Variants of a minibinder against a BPL/LPL catalytic domain-containing protein

The target was a BPL/LPL catalytic domain-containing protein from Verrucomicrobiales.

Target sequence: MSEVATIKFWRDQVVRSGPENMAVDSWLLEREGEPVLRVYDWQGEWGSLGYFGAVAEARATMPKVSLVRRATGGGFVDHRHDQTYTLVLPRGCGLAGRKGDESYRVIHSALAEVLREAGAEVRLVQEDAPVESPACFEKPVAWDLVDGRGCKVAGAGQRRSRKGLLHQGSVMFEEGVDGDSVFGSLAGRLAKKVKRVRREPSGEELAALIDRFSSQSWGERR

Starting minibinder sequence: MSEEVRKEMDIIKNALPVDESIKKTAKDIDAFSEKVQKELAEQLDVAMPAVKKQAKKKHKDPKKQAELMAELTYEFMKDFVEEVKEDEQ

Co-folded model of the target and the binder:
Amino acid sequence: MSEVATIKFWRDQVVRSGPENMAVDSWLLEREGEPVLRVYDWQGEWGSLGYFGAVAEARATMPKVSLVRRATGGGFVDHRHDQTYTLVLPRGCGLAGRKGDESYRVIHSALAEVLREAGAEVRLVQEDAPVESPACFEKPVAWDLVDGRGCKVAGAGQRRSRKGLLHQGSVMFEEGVDGDSVFGSLAGRLAKKVKRVRREPSGEELAALIDRFSSQSWGERR
Amino acid sequence: MSEEVRKEMDIIKNALPVDESIKKTAKDIDAFSEKVQKELAEQLDVAMPAVKKQAKKKHKDPKKQAELMAELTYEFMKDFVEEVKEDEQ
Repeated sequence: MSEVATIKFWRDQVVRSGPENMAVDSWLLEREGEPVLRVYDWQGEWGSLGYFGAVAEARATMPKVSLVRRATGGGFVDHRHDQTYTLVLPRGCGLAGRKGDESYRVIHSALAEVLREAGAEVRLVQEDAPVESPACFEKPVAWDLVDGRGCKVAGAGQRRSRKGLLHQGSVMFEEGVDGDSVFGSLAGRLAKKVKRVRREPSGEELAALIDRFSSQSWGERR
Repeated sequence: MSEEVRKEMDIIKNALPVDESIKKTAKDIDAFSEKVQKELAEQLDVAMPAVKKQAKKKHKDPKKQAELMAELTYEFMKDFVEEVKEDEQ
């Protein structure tokens, strides 16, 4: 049984700054009545840190990128080599109301199946795990995806607001994997219907949100 | 105040010096409707894994972990109060 009735799949072709990407996600969460899967790129070299993260630590960890603080939790992510996506799940839809880490597990279980069908060697981590190799820089948490070496392949941060659940994910694709196909298949495993859509937020619609995500009070709050 | 929210507020009050800001936040939350307090409990349910991860990352000492968890949770509750007040304008 699918988790939600419909996912609107938006491959966002506008390449946006860190604050603008965070603004678009917040804008979606405020206005969308049905789940939206947004897949997007970053203008320039960006990293992100979770809502609870320390900015000085993020700067020390990722000294060569611009930083933006996300509304979601989770750790530090270097976006120079990932594929980033967001799943907006409005209040009332099936996945938005799950307890604890259940929605995270469901989304990543579906992603693991899709990645395996695309030829990737991945598994779900059952609990927080140490970094297993010098080449792996991030410690996986429960329900992250790791490759055969135990290196993190996919992770995410989540935030529940009064409007719904925001899930911001990052995937490291193996060479030759078609990202559009992966995310289309992910949407199809989570929803009965997938509708490809476009959204065109105006500068005016995003202005206050961009200002918030660009501000020192948000970015350097801890 | 709902049971889930009260448990978290009690943890905060036991782990941190209780100042006027904490007292005001507790008062504001207690004045919210049962529905709004349930919304806060639902948000905390999703946020707490990240709070715990950050505290364990920063400290090995369980007491310091608990203090940081309380501080982060309290800041989250303040943001929720602001969200509700903005929505009611």

All structures and binding changes described here were computed from predicted interfaces, and none was measured.

The first mutant changed L to W at position 72, in helix 4 of the starting binder, which served as the template. With this edit in place, predicted binding fell sharply. L72 had rested against the target's F52 and R222, and the tryptophan reached the same residues. The contacts alone did not explain the loss, but a broad, rigid indole may have fitted that space less well than leucine.

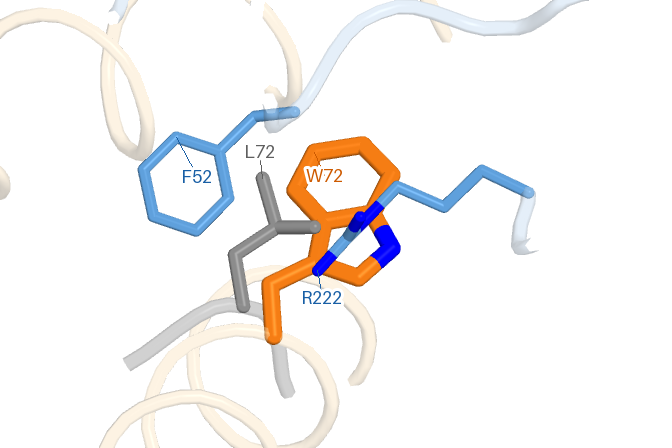
L to W at position 72, with the old side chain in gray, the new one in orange and target F52 and R222 in blue. Only one of the repeated predictions is pictured each time, with dashes for its possible hydrogen bonds; the description keeps to bonds found in a majority of the models.

The complex bearing A to Y at position 47, in helix 3, was predicted to be looser than the template's. Alanine had touched only target F52, whereas tyrosine also lay against target Y51 and R159 and hydrogen bonded to the backbone of target A71. The binder's F76, however, lost its contact with R159, so the added ring may have gained its contacts at the expense of existing packing.

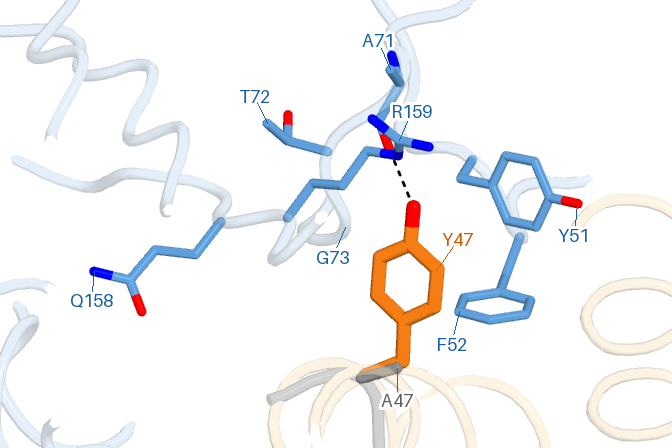
A to Y at position 47, with target residues including Y51, F52, A71 and R159.

Against the template, V to W at position 51 was predicted to make a much poorer binder. Valine had packed against target F52, but tryptophan found no stable partner, and the binder's A47, A50 and Q54 all came away from F52 too. Although binder E75 gained a contact there, the bulky ring seemed to have pushed this stretch of helix 3 off the phenylalanine.

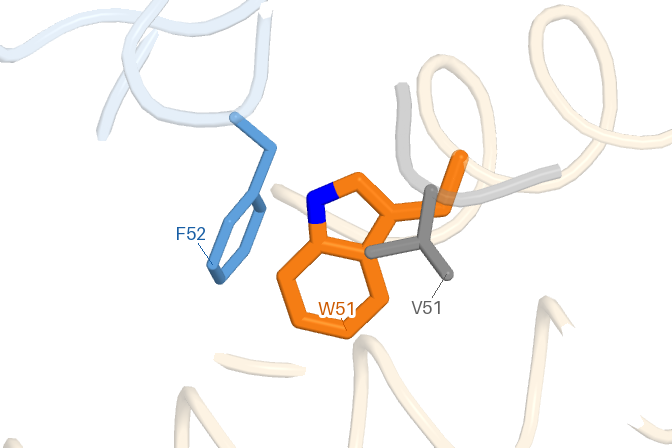
V to W at position 51, with target F52.

With K to E at position 13, computed binding stayed about level. This residue sat in helix 1, and neither side chain made lasting contact with the target, which probably explained why even a charge reversal mattered so little. The template kept its lysine.

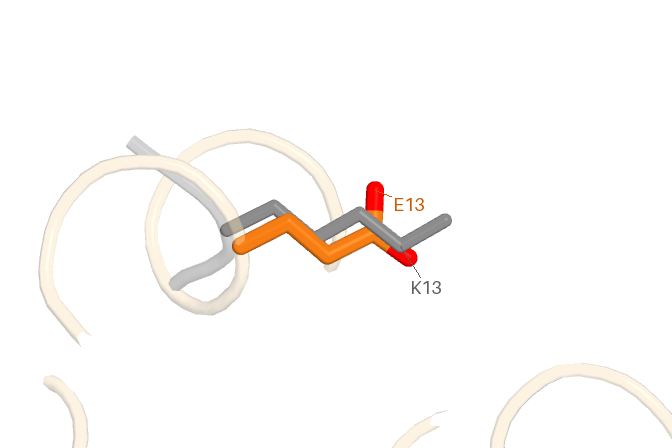
K to E at position 13, with no target residue near enough to draw.

The mutant carrying V to L at position 51 formed a complex predicted to be about as tight as the template's. Leucine preserved the contact with target F52, and binder A50 picked up one with target G73. The site apparently had room for a slightly longer aliphatic side chain but gained nothing from it, and valine stayed.

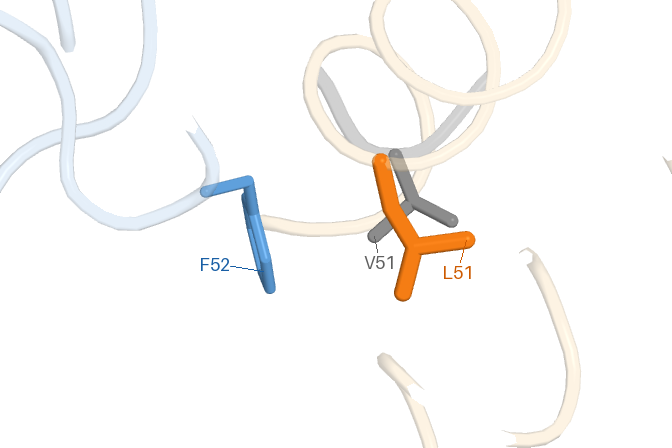
V to L at position 51, beside target F52.

Changing V to Y at position 51 left a far weaker binder in the prediction. The mutant could not be placed on the target with confidence, so there were no new contacts to interpret. Taken with the tryptophan and leucine results, it suggested that the space beside target F52 suited an aliphatic group and was too tight for a large aromatic one.

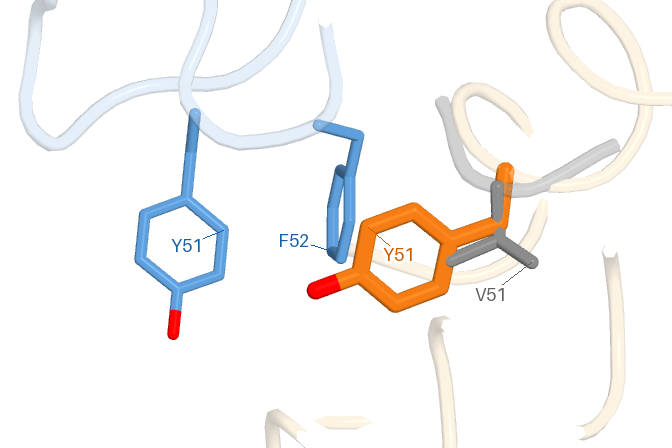
V to Y at position 51, laid onto the template's pose, with target Y51 and F52.

With E to Y at position 42, in helix 3, predicted binding rose greatly. Glutamate had formed a salt bridge with target R91 and a backbone hydrogen bond to target R160. Tyrosine kept that backbone bond, packed against both arginines and added a hydrogen bond to the backbone of target A96, while binder K53 lost touch with target V141. An aromatic ring can lie along an arginine's aliphatic stem or flat guanidinium group, and such packing plausibly outweighed the lost ion pair. This mutant became the template.

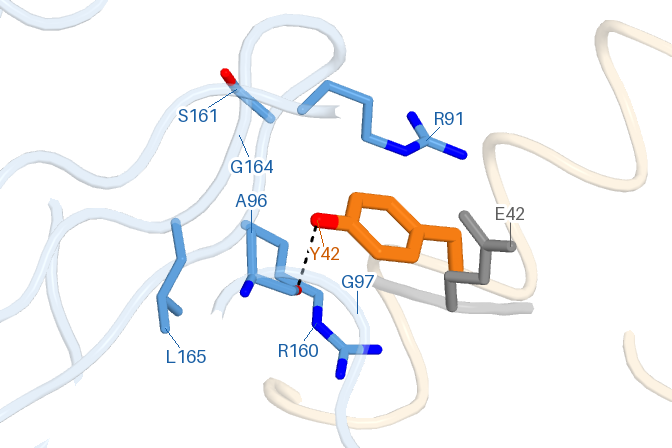
E to Y at position 42, with target residues including R91, A96 and R160.

The complex with D to H at position 45 was expected to be about as stable as that of the new template. Aspartate, on helix 3, had hydrogen bonded to the backbone of target G100 and met target R160 through both packing and a salt bridge. Histidine held on to neither residue, and binder V46 also left R160, while binder E75 gained a backbone hydrogen bond to target Y51. The aspartate's contacts seemed to be worth little on balance. The edit was not kept.

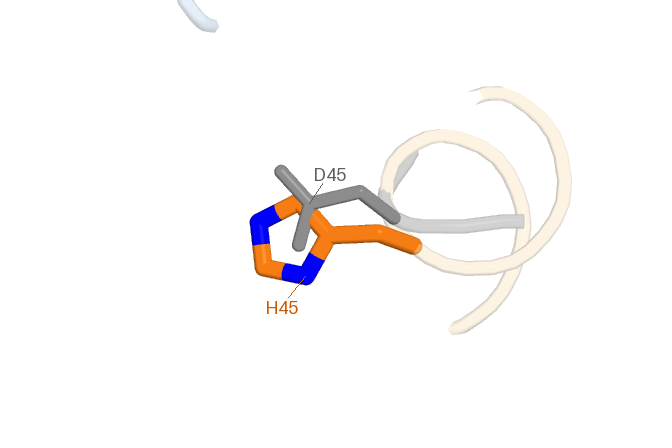
D to H at position 45, with the old binder laid onto the new pose and no target residue near enough to draw.

Relative to the template, K to E at position 58 was predicted to give a better binder. The lysine, on helix 3, had only grazed target E57, whereas glutamate formed a salt bridge with target R222. Binder E75 switched from R222 to target R221 and made a backbone hydrogen bond to target Y51, and binder E83 bonded to the backbone of target R162. An extra acid probably allowed the neighboring R221 and R222 to be paired more effectively. The edit joined Y42 in the template.

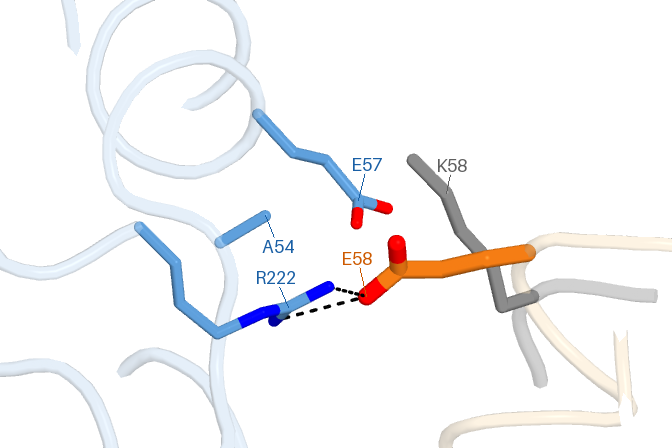
K to E at position 58, with target A54, E57 and R222.

With L to V at position 72, modelled binding dropped steeply. Valine still touched target F52 but no longer reached R222, and along helix 4 the binder's E75, F76 and D79 each lost an interaction with target Y51. Since both a larger and a smaller hydrophobic residue had fared badly, leucine's particular shape appeared to matter for seating this helix.

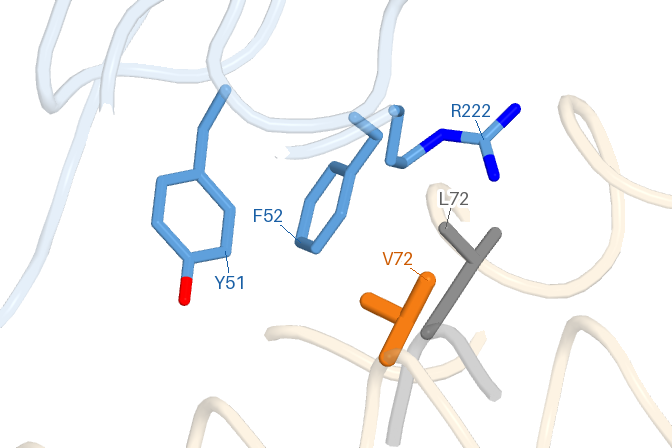
L to V at position 72, with target Y51, F52 and R222.

The complex bearing K to N at position 57, in helix 3, was predicted to hold about as well as the template's. The lysine's salt bridge to target E57 disappeared, and asparagine merely brushed target K139. Elsewhere, binder Y42 gained contacts with target R91 and A96, while binder E39 and E75 lost salt bridges. Either the pairing with E57 contributed little or these shifts offset it. K57 was retained.

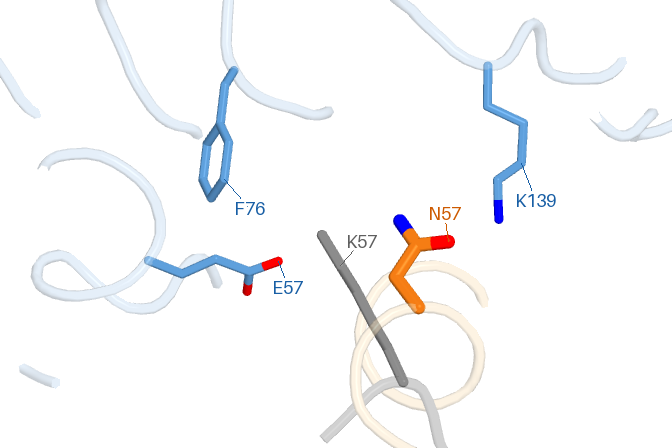
K to N at position 57, with target E57, F76 and K139.

The edit of Q to W at position 54, also in helix 3, was predicted to leave a much poorer binder. Glutamine had leaned on target F52, and tryptophan extended that contact to the target's G53 and F76. Meanwhile, binder E75 and D79 lost interactions with target Y51, and binder D87 lost its salt bridge to target K163. Accommodating the ring may have shifted helix 4, costing more than the local packing returned.

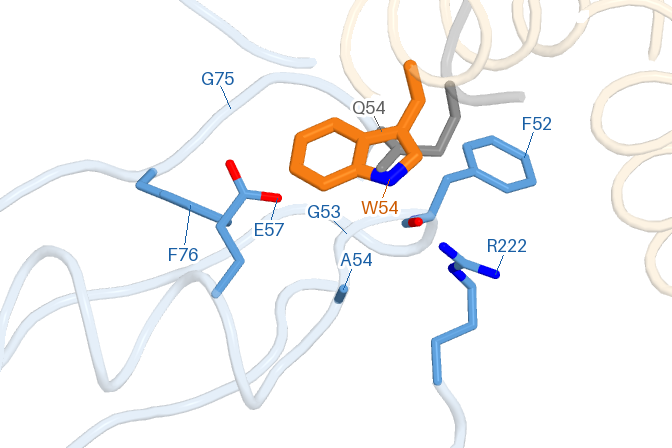
Q to W at position 54, with target residues including F52, G53 and F76.

With D to E at position 79, in helix 4, computed binding was essentially unchanged. The longer acid kept the hydrogen bond to target Y51 and the salt bridge to target R221, though it no longer lay against Y51. The carboxylate seemed able to do its job from either length of side chain, and aspartate remained.

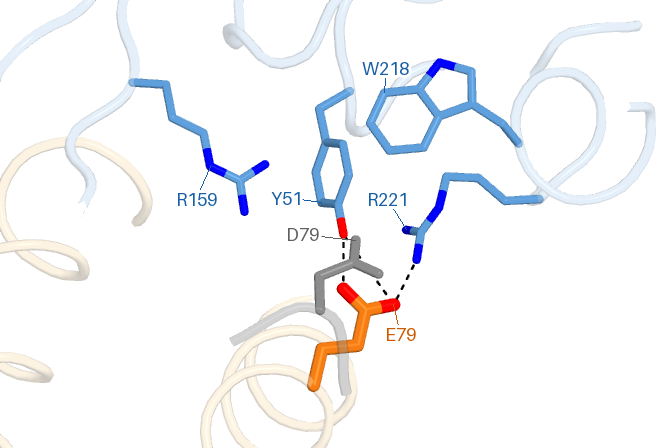
D to E at position 79, with target Y51, R159, W218 and R221.

The mutant bearing E to V at position 58 was expected to form a far looser complex than the template did. No reliable pose emerged. Valine could not replace the salt bridge to target R222, but the earlier binder with lysine here had also lacked that bridge and still docked. Something more was probably involved, perhaps the poor helix-forming tendency of a beta-branched residue. The template kept E58.

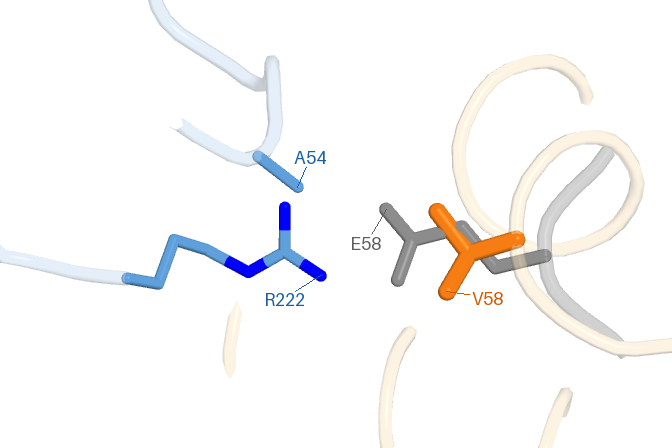
E to V at position 58, laid onto the template's pose, with target A54 and R222.

Compared with the template, L to E at position 72 was predicted to leave a far weaker binder. Its pose was too uncertain for contacts to be read. Glutamate might in principle have paired with target R222, but it also put a charge where leucine had covered target F52, and that hydrophobic fit was presumably what the position needed.

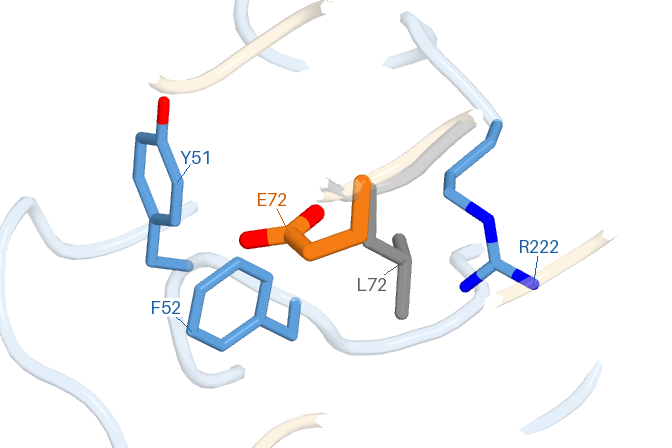
L to E at position 72, laid onto the template's pose, with target Y51, F52 and R222.

Against the template, V to W at position 36, in helix 3, left predicted affinity about the same. Valine had scarcely reached target R162, and tryptophan packed against it. Binder E39 traded its salt bridge with R162 for packing and a hydrogen bond to its backbone, and binder Y42 lost its packing on target R160. Gains and losses appeared to cancel, and the edit was dropped.

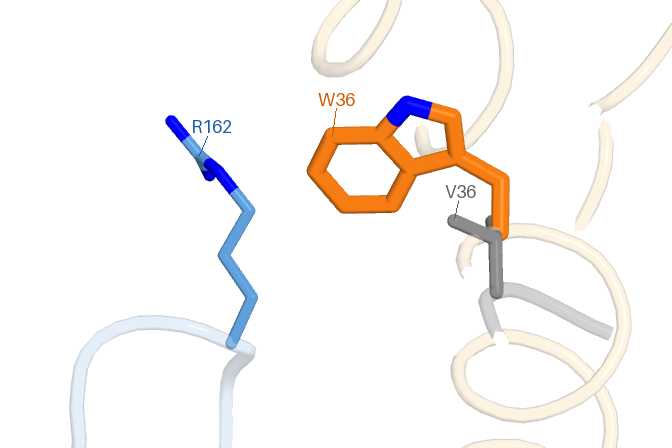
V to W at position 36, with target R162.

With E to Q at position 39, in helix 3, modelled binding held steady. Glutamate had formed salt bridges with target R91 and R162. Glutamine instead hydrogen bonded to R91 and the backbone of target S161 and lay against R162, so neutral polar contacts could apparently stand in for the charge. The template kept E39.

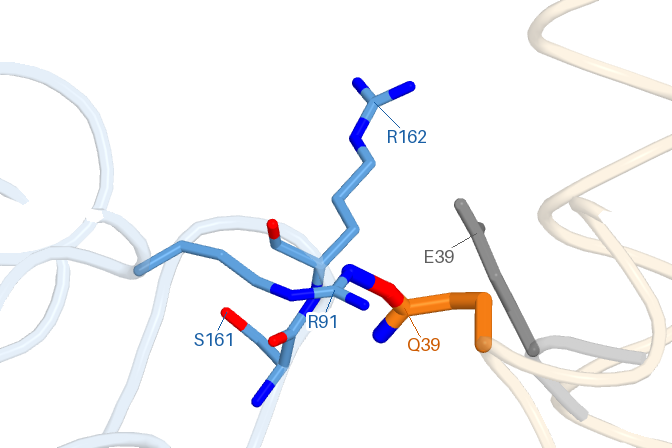
E to Q at position 39, with target R91, S161 and R162.

The mutant with V to S at position 51 was predicted to form a much looser complex. Serine made no persistent contact with the target, and the binder adopted a different pose. A small polar side chain probably could not supply the nonpolar surface that valine or leucine had offered target F52.

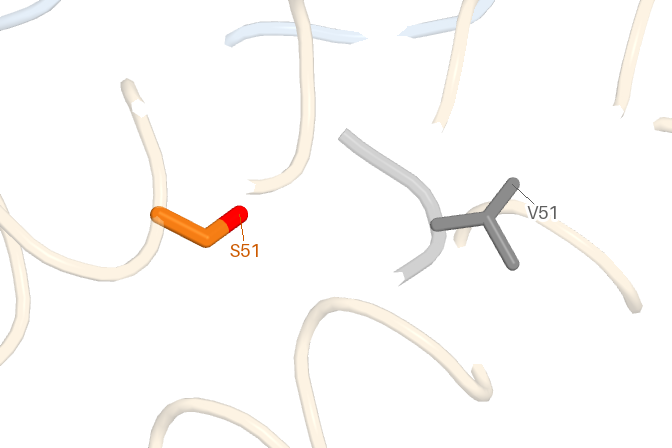
V to S at position 51, with the old binder laid onto the new pose and no target residue near enough to draw.

The best design overall carried E to Y at position 42 and K to E at position 58. It was predicted to bind far better than the starting design, with a confidently modelled interface.

Final sequence: MSEEVRKEMDIIKNALPVDESIKKTAKDIDAFSEKVQKELAYQLDVAMPAVKKQAKKEHKDPKKQAELMAELTYEFMKDFVEEVKEDEQ

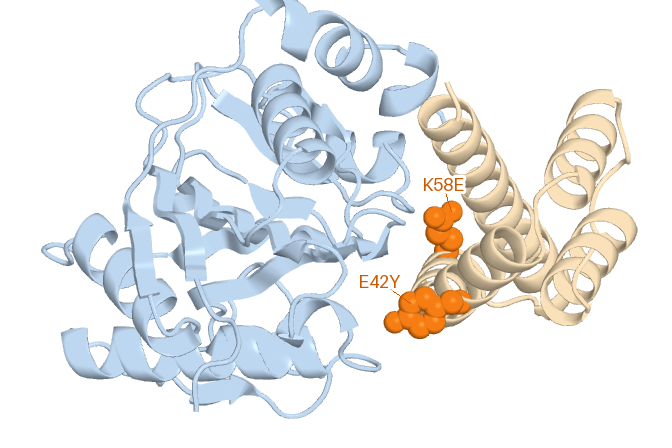
The final complex, with the target in pale blue, the binder in pale orange and the changed side chains, Y42 and E58, as orange spheres.

The predictions favored a binder whose helices 3 and 4 fitted closely around target F52, with a medium aliphatic residue, valine or leucine, at position 51 and leucine at 72. Around that core they favored tyrosine at binder position 42, beside target R160 and R91, and glutamate at 58, facing target R222. Either acid served at binder position 79, and the charges at 39, 45 and 57 were individually dispensable. The predictions disfavored large aromatics at 47, 51, 54 and 72, even where these added contacts, along with polar residues at 51 or 72 and valine at 58 or 72.